# Tuning a minibinder against a CoA-binding domain

The target is a CoA-binding domain-containing protein from Sordariomycetes fungi, and the sequence used here may be a single domain of it. The site combines hydrophobic side chains, short loops and charged helix surfaces.

Target sequence: MSTEAAARIFFSSPLFAVVGASSNPAKFGHKIFAWYHAQSISATPVNPTAATVTALGQEHAAVPNLSALPRPKETSVSIITPPAAMLKVLKEARELGIPAVWLQPGSFDDAVIAYAREEGAFNAVVAGDGGRGHEGWCVLVDGERALKAAGKLGEPDRGLERANEQPGTKLASQ

The starting binder has 77 residues and meets the site with two helices: DDDDDDDDDDYAFFSRWDRLNARILEQAKEELEERERAYRRLRRRLARSGSAEDEAELRYLEEYIERLRRLIQILQP

Predicted starting complex, target first:
């Protein structure tokens, strides 16, 4: 499965969560969480100590861990952690039946990737080299393309079919 | 003083994200300038043509510009 296909499957879920979400705007967990809400996607922040996470001037109720998610089998999870913590998060996600995970750049090593890609662990894993930023796949860079591929980014109906016919005649999208 | 090992791991992790943040921010600012120029050209064309296709394209471009501005806001220090 290509990383493009995995990213499309990731955004096919009806619900989203962000492990590592934080109210601290300097942290990448905050920036990833804020990105979801900037796209009008309600993601559940996962934070072991905070009852709420604030982003874009709005307060959001947090859950302490993945087992507190209301519908884990319908929730795709973006994960921002140092690699030492990632394996534990992935094991919890797998036990809960979370269908897709997006491991943000810098959050994984070879052992983490090998675990995440075990047969039957997840329906989709977004991780590894590539992506538009050349530092690995990141929702801040690759997420809008993946949303579009999943049919979740509202393009005009006539523009959707016709944009594929003449992508170069529009004002240089993508 | 007991968390010296955590500082080293956090520094490497944050340093990678700082470089990514700066690159994405630069790219988003360049794209915004390009899209704003395209918006002005399309608005002038719409004023001459009145075309429903140009109106739909203008709305899509406005929404895209707003998403770029929000991304830039998220990425700024």
């Amino acid at each position: 499965m290509s990383t493009e296909a995995a990213a499309r499957i990731f955004f096919s879920s009806p619900l989203f969560a962000v492990v590592g979400a934080s109210s601290n705007p300097a942290k990448f967990g905050h920036k990833i969480f804020a990105w979801y809400h900037a796209q009008s996607i309600s993601a559940t922040p996962v934070n072991p100590t905070a009852a709420t996470v604030t982003a874009l001037g709005q307060e959001h109720a947090a859950v302490p861990n993945l087992s507190a998610l209301p519908r884990p089998k319908e929730t795709s999870v973006s994960i921002i952690t140092p690699p030492a913590a990632m394996l534990k998060v992935l094991k919890e996600a797998r036990e809960l039946g979370i269908p897709a995970v997006w491991l943000q750049p810098g959050s994984f090593d070879d052992a983490v990737i090998a675990y995440a890609r075990e047969e039957g662990a997840f329906n989709a894993v977004v991780a590894g080299d590539g992506g538009r930023g050349h530092e690995g796949w990141c929702v801040l860079v690759d997420g809008e393309r993946a949303l579009k591929a999943a049919g979740k980014l509202g393009e005009p109906d006539r523009g959707l079919e016709r944009a594929n016919e003449q992508p170069g005649t529009k004002l240089a999208s993508q | 003083d007991d968390d010296d090992d955590d500082d080293d791991d956090d520094y490497a992790f944050f340093s990678r994200w700082d470089r990514l943040n700066a690159r994405i921010l630069e790219q988003a600012k360049e794209e915004l300038e390009e899209r704003e120029r395209a918006y002005r050209r399309l608005r002038r064309r719409l004023a001459r043509s009145g075309s429903a296709e140009d109106e739909a394209e203008l709305r899509y471009l406005e929404e895209y510009i707003e998403r770029l501005r929000r991304l830039i806001q998220i990425l700024q220090p």

All structures here are computed, and every binding outcome is a prediction from a modeled interface, not a measurement. Each trial alters the running best, which is initially the starting design.

## Helix 1 and the target's Glu144

Trial 1 scores L20M+Q27V against the target: no predicted change in affinity. On binder helix 1, Leu20 rests against the target's Glu135 and Cys138, and the longer methionine also reaches Phe28 and Pro105. Binder Val27 meets the target's Arg132, where glutamine had no stable partner. The pose shifts, but the added contacts bring no evident benefit, and neither change is kept.

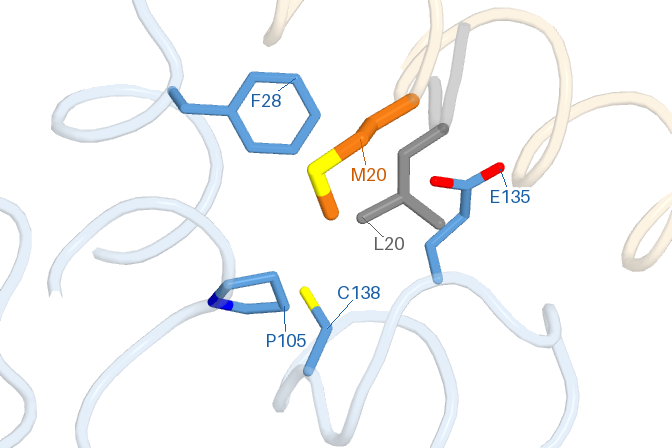
L20M, with the old side chain gray, the new one orange, and target residues Phe28, Pro105, Glu135 and Cys138 blue. Only one of the repeated predictions is pictured each time, with dashes for its possible hydrogen bonds; the description keeps to bonds found in a majority of the models.

In trial 2, Y64K yields a binder predicted to grip the target more firmly than the running best. On helix 2, Tyr64 lies against the target's Glu144, whereas lysine forms a salt bridge with it as the pose adjusts. A positive charge probably suits this carboxylate better than an aromatic ring does. Y64K is carried forward.

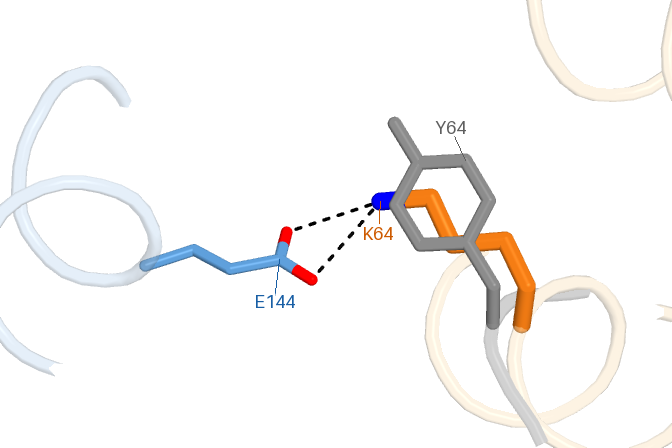
Y64K beside target Glu144.

The predicted outcome of trial 3, L20W+R23H, is a wash. Binder Leu20 now touches the target's Cys138; tryptophan adds Pro105, Gly133 and Glu135 and hydrogen-bonds to the Gly133 backbone. Binder Arg23 only grazes Gly133 and His134, and histidine has no lasting contact. Position 20 seems to accept bulk in a shifted pose, but the running best stands.

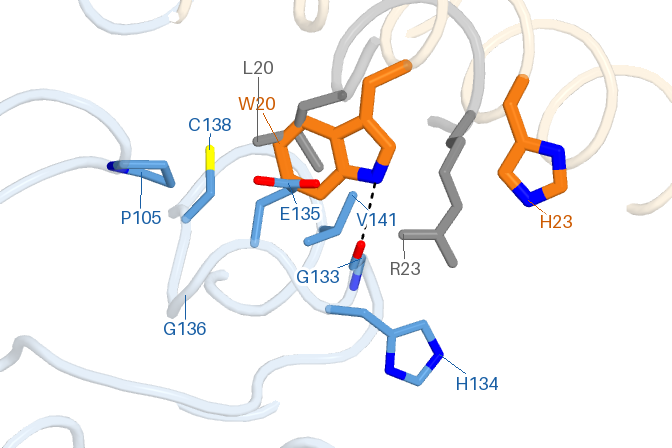
L20W+R23H near target Pro105, Gly133, His134, Glu135 and Cys138.

## The target's loops and the Lys31 helix

Next to the running best, trial 4's F13L+R67D variant is predicted to bind far worse. Binder Phe13 had covered the target's Thr81, Gly106 and Ser107, while Arg67 paired with its Glu144. Leucine offers less surface, and aspartate would put negative charge near that glutamate. The variant has no reliable pose, and either change could be responsible.

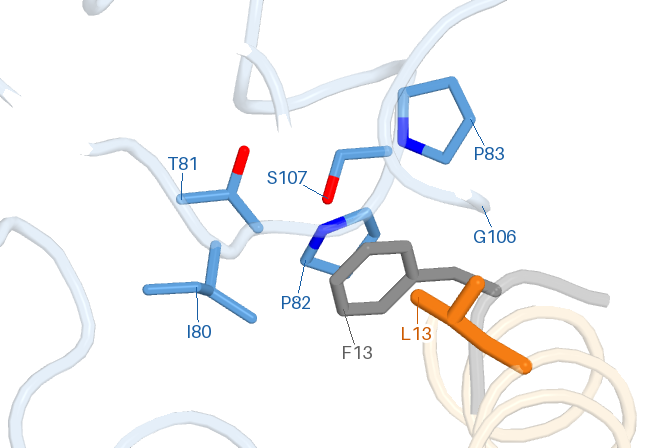
F13L among target Thr81, Gly106 and Ser107.

With R67Q+I74L in place, trial 5's binder is expected to fall far short of the running best. Glutamine removes the charge that binder Arg67 offers to target Glu144. Leucine moves the branch point of binder Ile74, which nestles against the target's Lys31, Ala34 and Trp35. The model cannot place this binder with confidence, and the two effects cannot be separated.

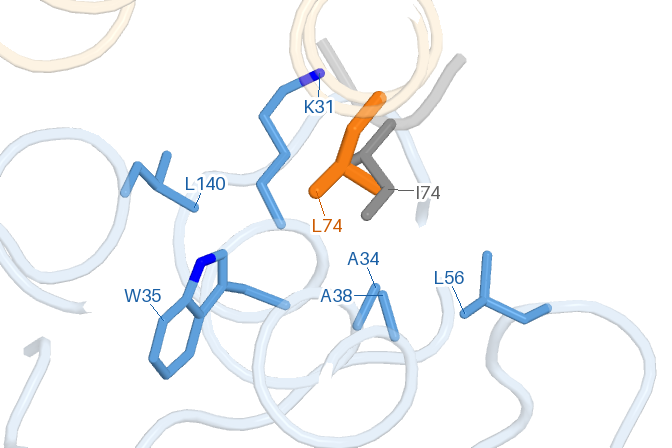
I74L facing target Lys31, Ala34 and Trp35.

Trial 6 scores I74T: a large predicted loss in affinity. Threonine keeps isoleucine's branching near the backbone, but it is smaller and carries a hydroxyl. No dependable pose emerges. This single change shows that binder position 74 matters, probably because the patch formed by target Lys31, Ala34 and Trp35 needs nonpolar cover.

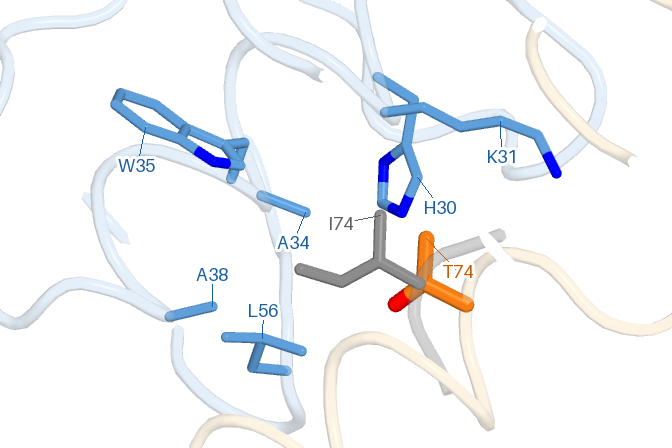
I74T beside target Lys31, Ala34 and Trp35.

In trial 7, R23H+I74E yields a binder predicted to hold the target far less firmly. Its placement is uncertain too. Binder Arg23 has little contact to lose, and histidine there was tolerated in trial 3. The likelier cause is glutamate, which brings a charge to the patch that Ile74 covers. None of the changes from trials 4 to 7 is kept.

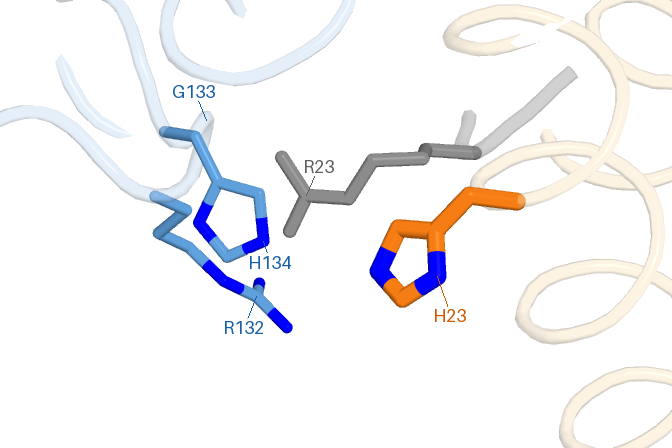
R23H, laid onto the earlier design's pose, near target Arg132, Gly133 and His134.

## Around the target's Pro105, Leu140 and Arg162

The predicted outcome of trial 8, R16F+E57D, is a gain. Binder Arg16 only brushes the target's Pro105, Gly106 and Glu135, whereas phenylalanine settles onto Pro105 and Gly106. On helix 2, Glu57 has no regular partner, but Asp57 lies against the target's Arg158 and Gly159 and forms a salt bridge with Arg162. The pose shifts, bringing binder Leu20 onto target Phe28. A ring suits a proline-glycine surface and an acid suits arginines, so either change may help. Both are carried forward.

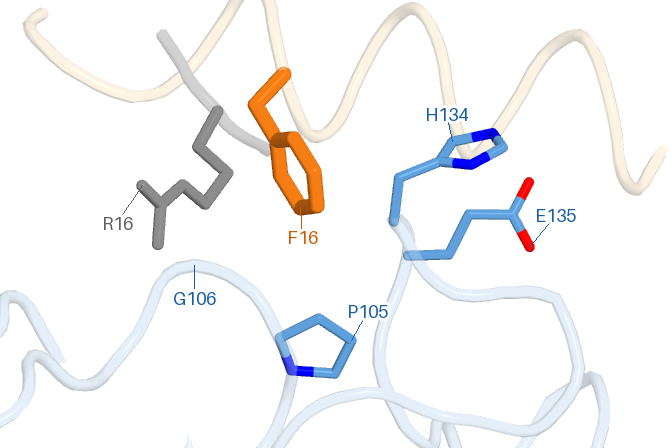
R16F beside target Pro105, Gly106 and Glu135.

Trial 9's L42V+R48K variant is predicted to bind about as well as the running best. Binder Leu42 loses a marginal contact with target Gly159, and position 48 stays clear of the target with either side chain. These conservative, peripheral changes appear to matter little and are not kept.

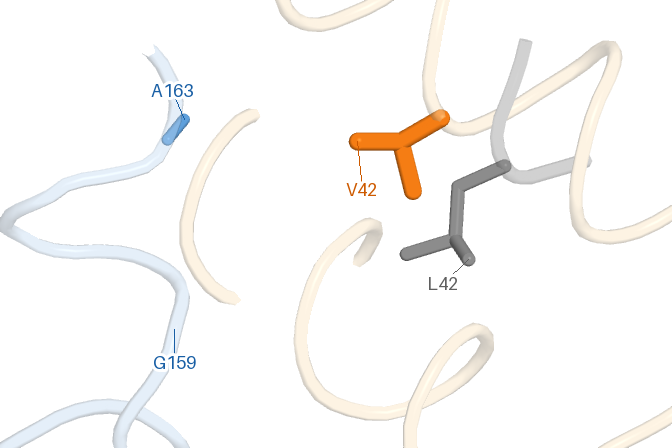
L42V near target Gly159 and Ala163.

With L20A+L71F in place, trial 10's binder is expected to underperform the running best by a wide margin. Binder Leu20 had contacted target Phe28, and Leu71 had contacted target Leu140. Alanine may leave a gap and phenylalanine may crowd its neighbors, but with no trustworthy pose, both remain conjecture. The pair is dropped.

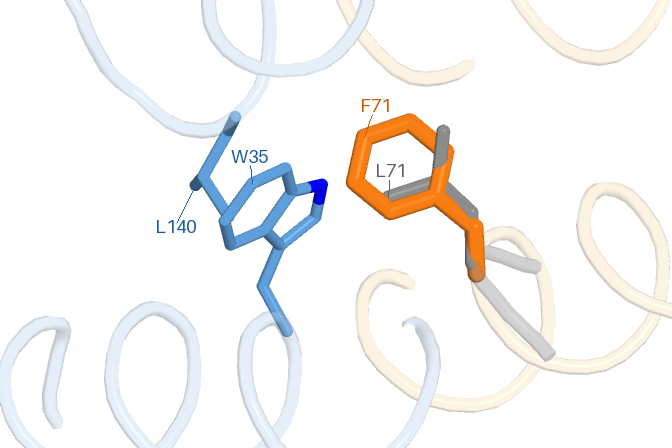
L71F next to target Trp35 and Leu140.

Trial 11 scores D10H+I74V: a predicted loss in affinity, so the running best stays. Binder position 10 makes no steady contact before or after. Val74 retains the target's Lys31 and Ala34 but trades Trp35 for Leu56, and the shifted pose loses the packing of binder Arg67 against target Glu144. Valine plausibly preserves the nonpolar character that threonine compromises, while fitting less well than isoleucine.

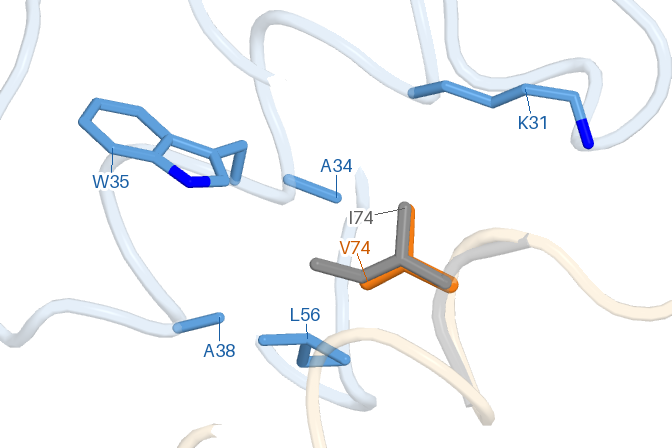
I74V among target Lys31, Ala34, Trp35 and Leu56.

In trial 12, F13M+L61I yields a binder predicted to grip about as firmly as the running best. Binder Phe13 now sits on target Pro82, while methionine reaches Pro83 and Gly106 instead. Binder Ile61 keeps leucine's contact with target Gly159 but loses Leu160. The flexible methionine seems a workable substitute for the ring, though neither change is adopted.

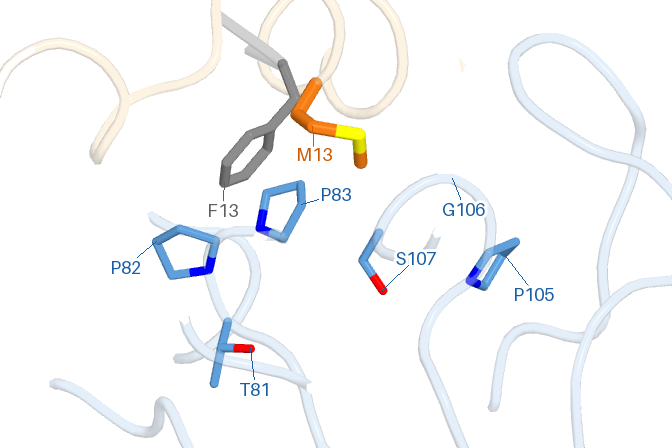
F13M near target Pro82, Pro83 and Gly106.

The predicted outcome of trial 13, E53R+L71P, is a heavy loss. Binder Glu53 had formed a salt bridge with target Arg158 and touched Arg162, so arginine reverses a complementary charge. Proline replaces the leucine that meets target Leu140 and, lacking a backbone NH, may distort helix 2. No credible pose is found to distinguish these causes, and the pair is discarded.

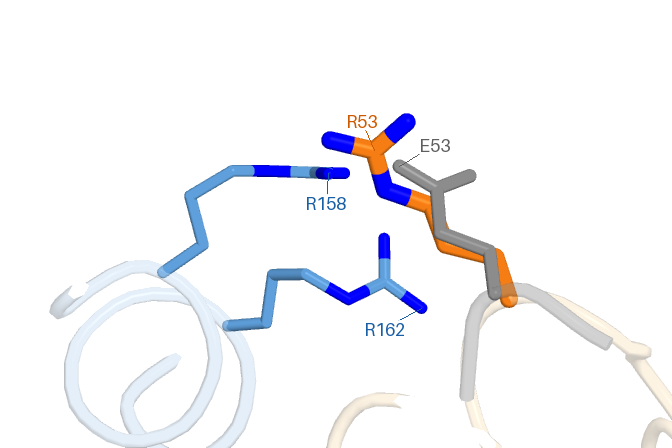
E53R, laid onto the earlier design's pose, with target Arg158 and Arg162.

## The target's Val141, Phe28 and charged flank

Trial 14's I24K+E34L variant is predicted to bind far worse than the running best and is set aside. Binder Ile24 had rested on the target's Leu140 and Val141, while Glu34 scarcely reached its Lys170. The variant's pose is unresolved. Placing lysine's charge against a hydrophobic patch is the more plausible cause, though it is not tested alone.

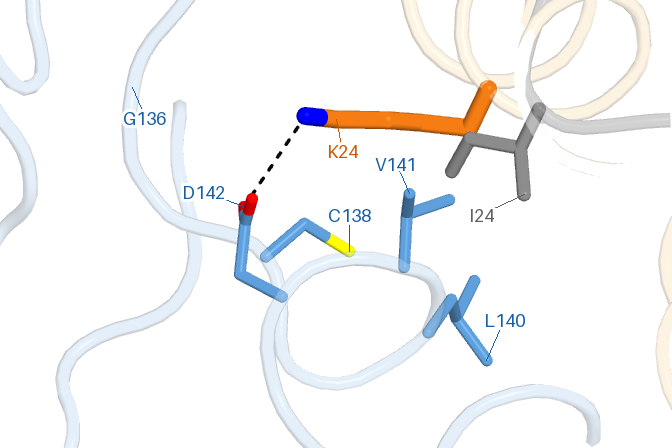
I24K facing target Leu140 and Val141.

With N21M+A56R in place, trial 15's binder is expected to outbind the running best. Binder Asn21 hydrogen-bonds to target Lys31; methionine gives up that bond and packs against both Lys31 and Phe28. The backbone of binder Ile74 gains a hydrogen bond to Lys31. Position 56 has no stable target contact as alanine or arginine, so better nonpolar packing at 21 is the likely, though unisolated, explanation. Both changes are carried forward.

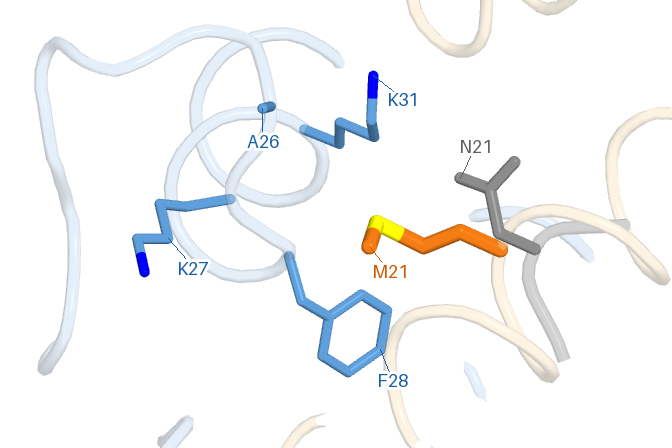
N21M beside target Phe28 and Lys31.

Trial 16 scores Y60W: essentially no predicted change in affinity. Binder Tyr60 contacts target Glu155, whereas tryptophan lies on Pro156 and Leu160. In the shifted pose, binder Glu31 and Glu34 form salt bridges with target Arg162. Either ring appears acceptable, and tyrosine stays.

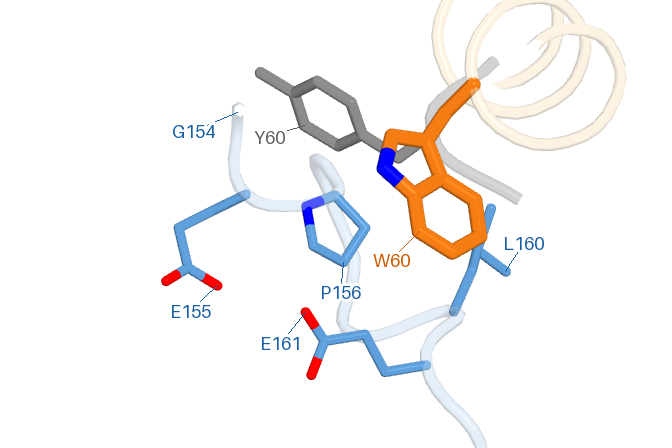
Y60W near target Glu155, Pro156 and Leu160.

In trial 17, E53R yields a binder predicted to hold on about as firmly as the running best, and it is not kept. Binder Glu53's salt bridges to target Arg158 and Arg162 disappear, the pose moves, and arginine only skims Asp157. Those bridges therefore seem dispensable. This also points to L71P as the problem in trial 13, although the background has since changed.

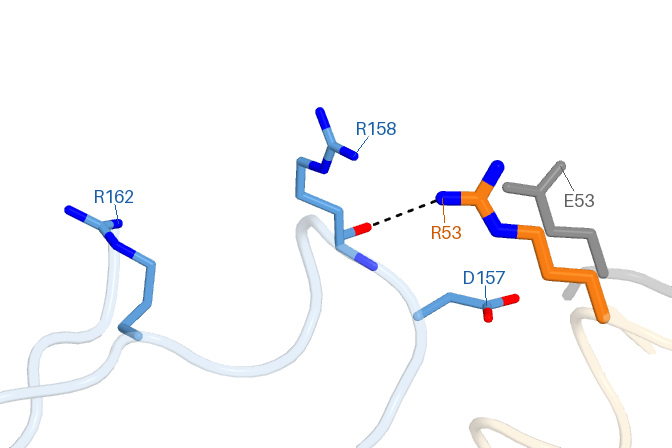
E53R with target Asp157, Arg158 and Arg162.

## The whole interface

The overall best design comes from trial 15 and carries R16F+N21M+A56R+E57D+Y64K. It is predicted to bind far better than the start, with a confidently modeled interface.

Final sequence: DDDDDDDDDDYAFFSFWDRLMARILEQAKEELEERERAYRRLRRRLARSGSAEDERDLRYLEEKIERLRRLIQILQP

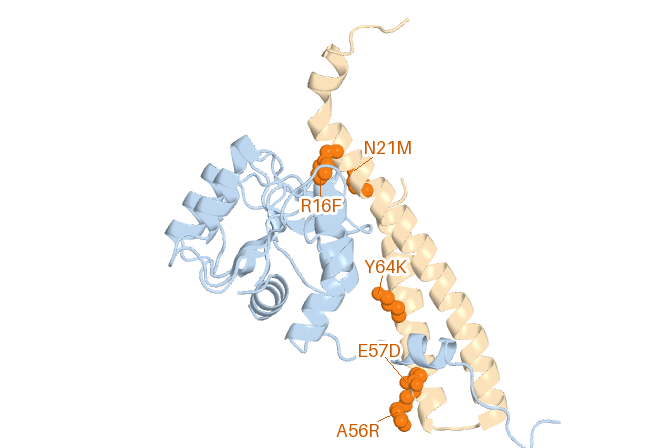
The final complex, with the target pale blue, the binder pale orange, and side chains that differ from the start as orange spheres.

The predictions favor a nonpolar face on helix 1. Binder Phe13, Phe16 and Trp17 cover the target's loops around Pro82 and Pro105, Leu20 and Met21 meet its Phe28, and Ile24 meets its Leu140 and Val141. Methionine appears acceptable at 13, as do larger hydrophobic side chains at 20.

On helix 2, they favor Leu71 against target Leu140 and isoleucine at 74 against target Lys31 and Ala34. Positive side chains at binder positions 64 and 67 complement target Glu144, and Asp57 complements target Arg162, while the charge at 53 seems optional.

The clearest thing to avoid is a smaller, polar side chain at binder position 74. Paired changes also caution against charge at 24 or 74, alanine at 20, proline or phenylalanine at 71, and losing the positive charge at 67.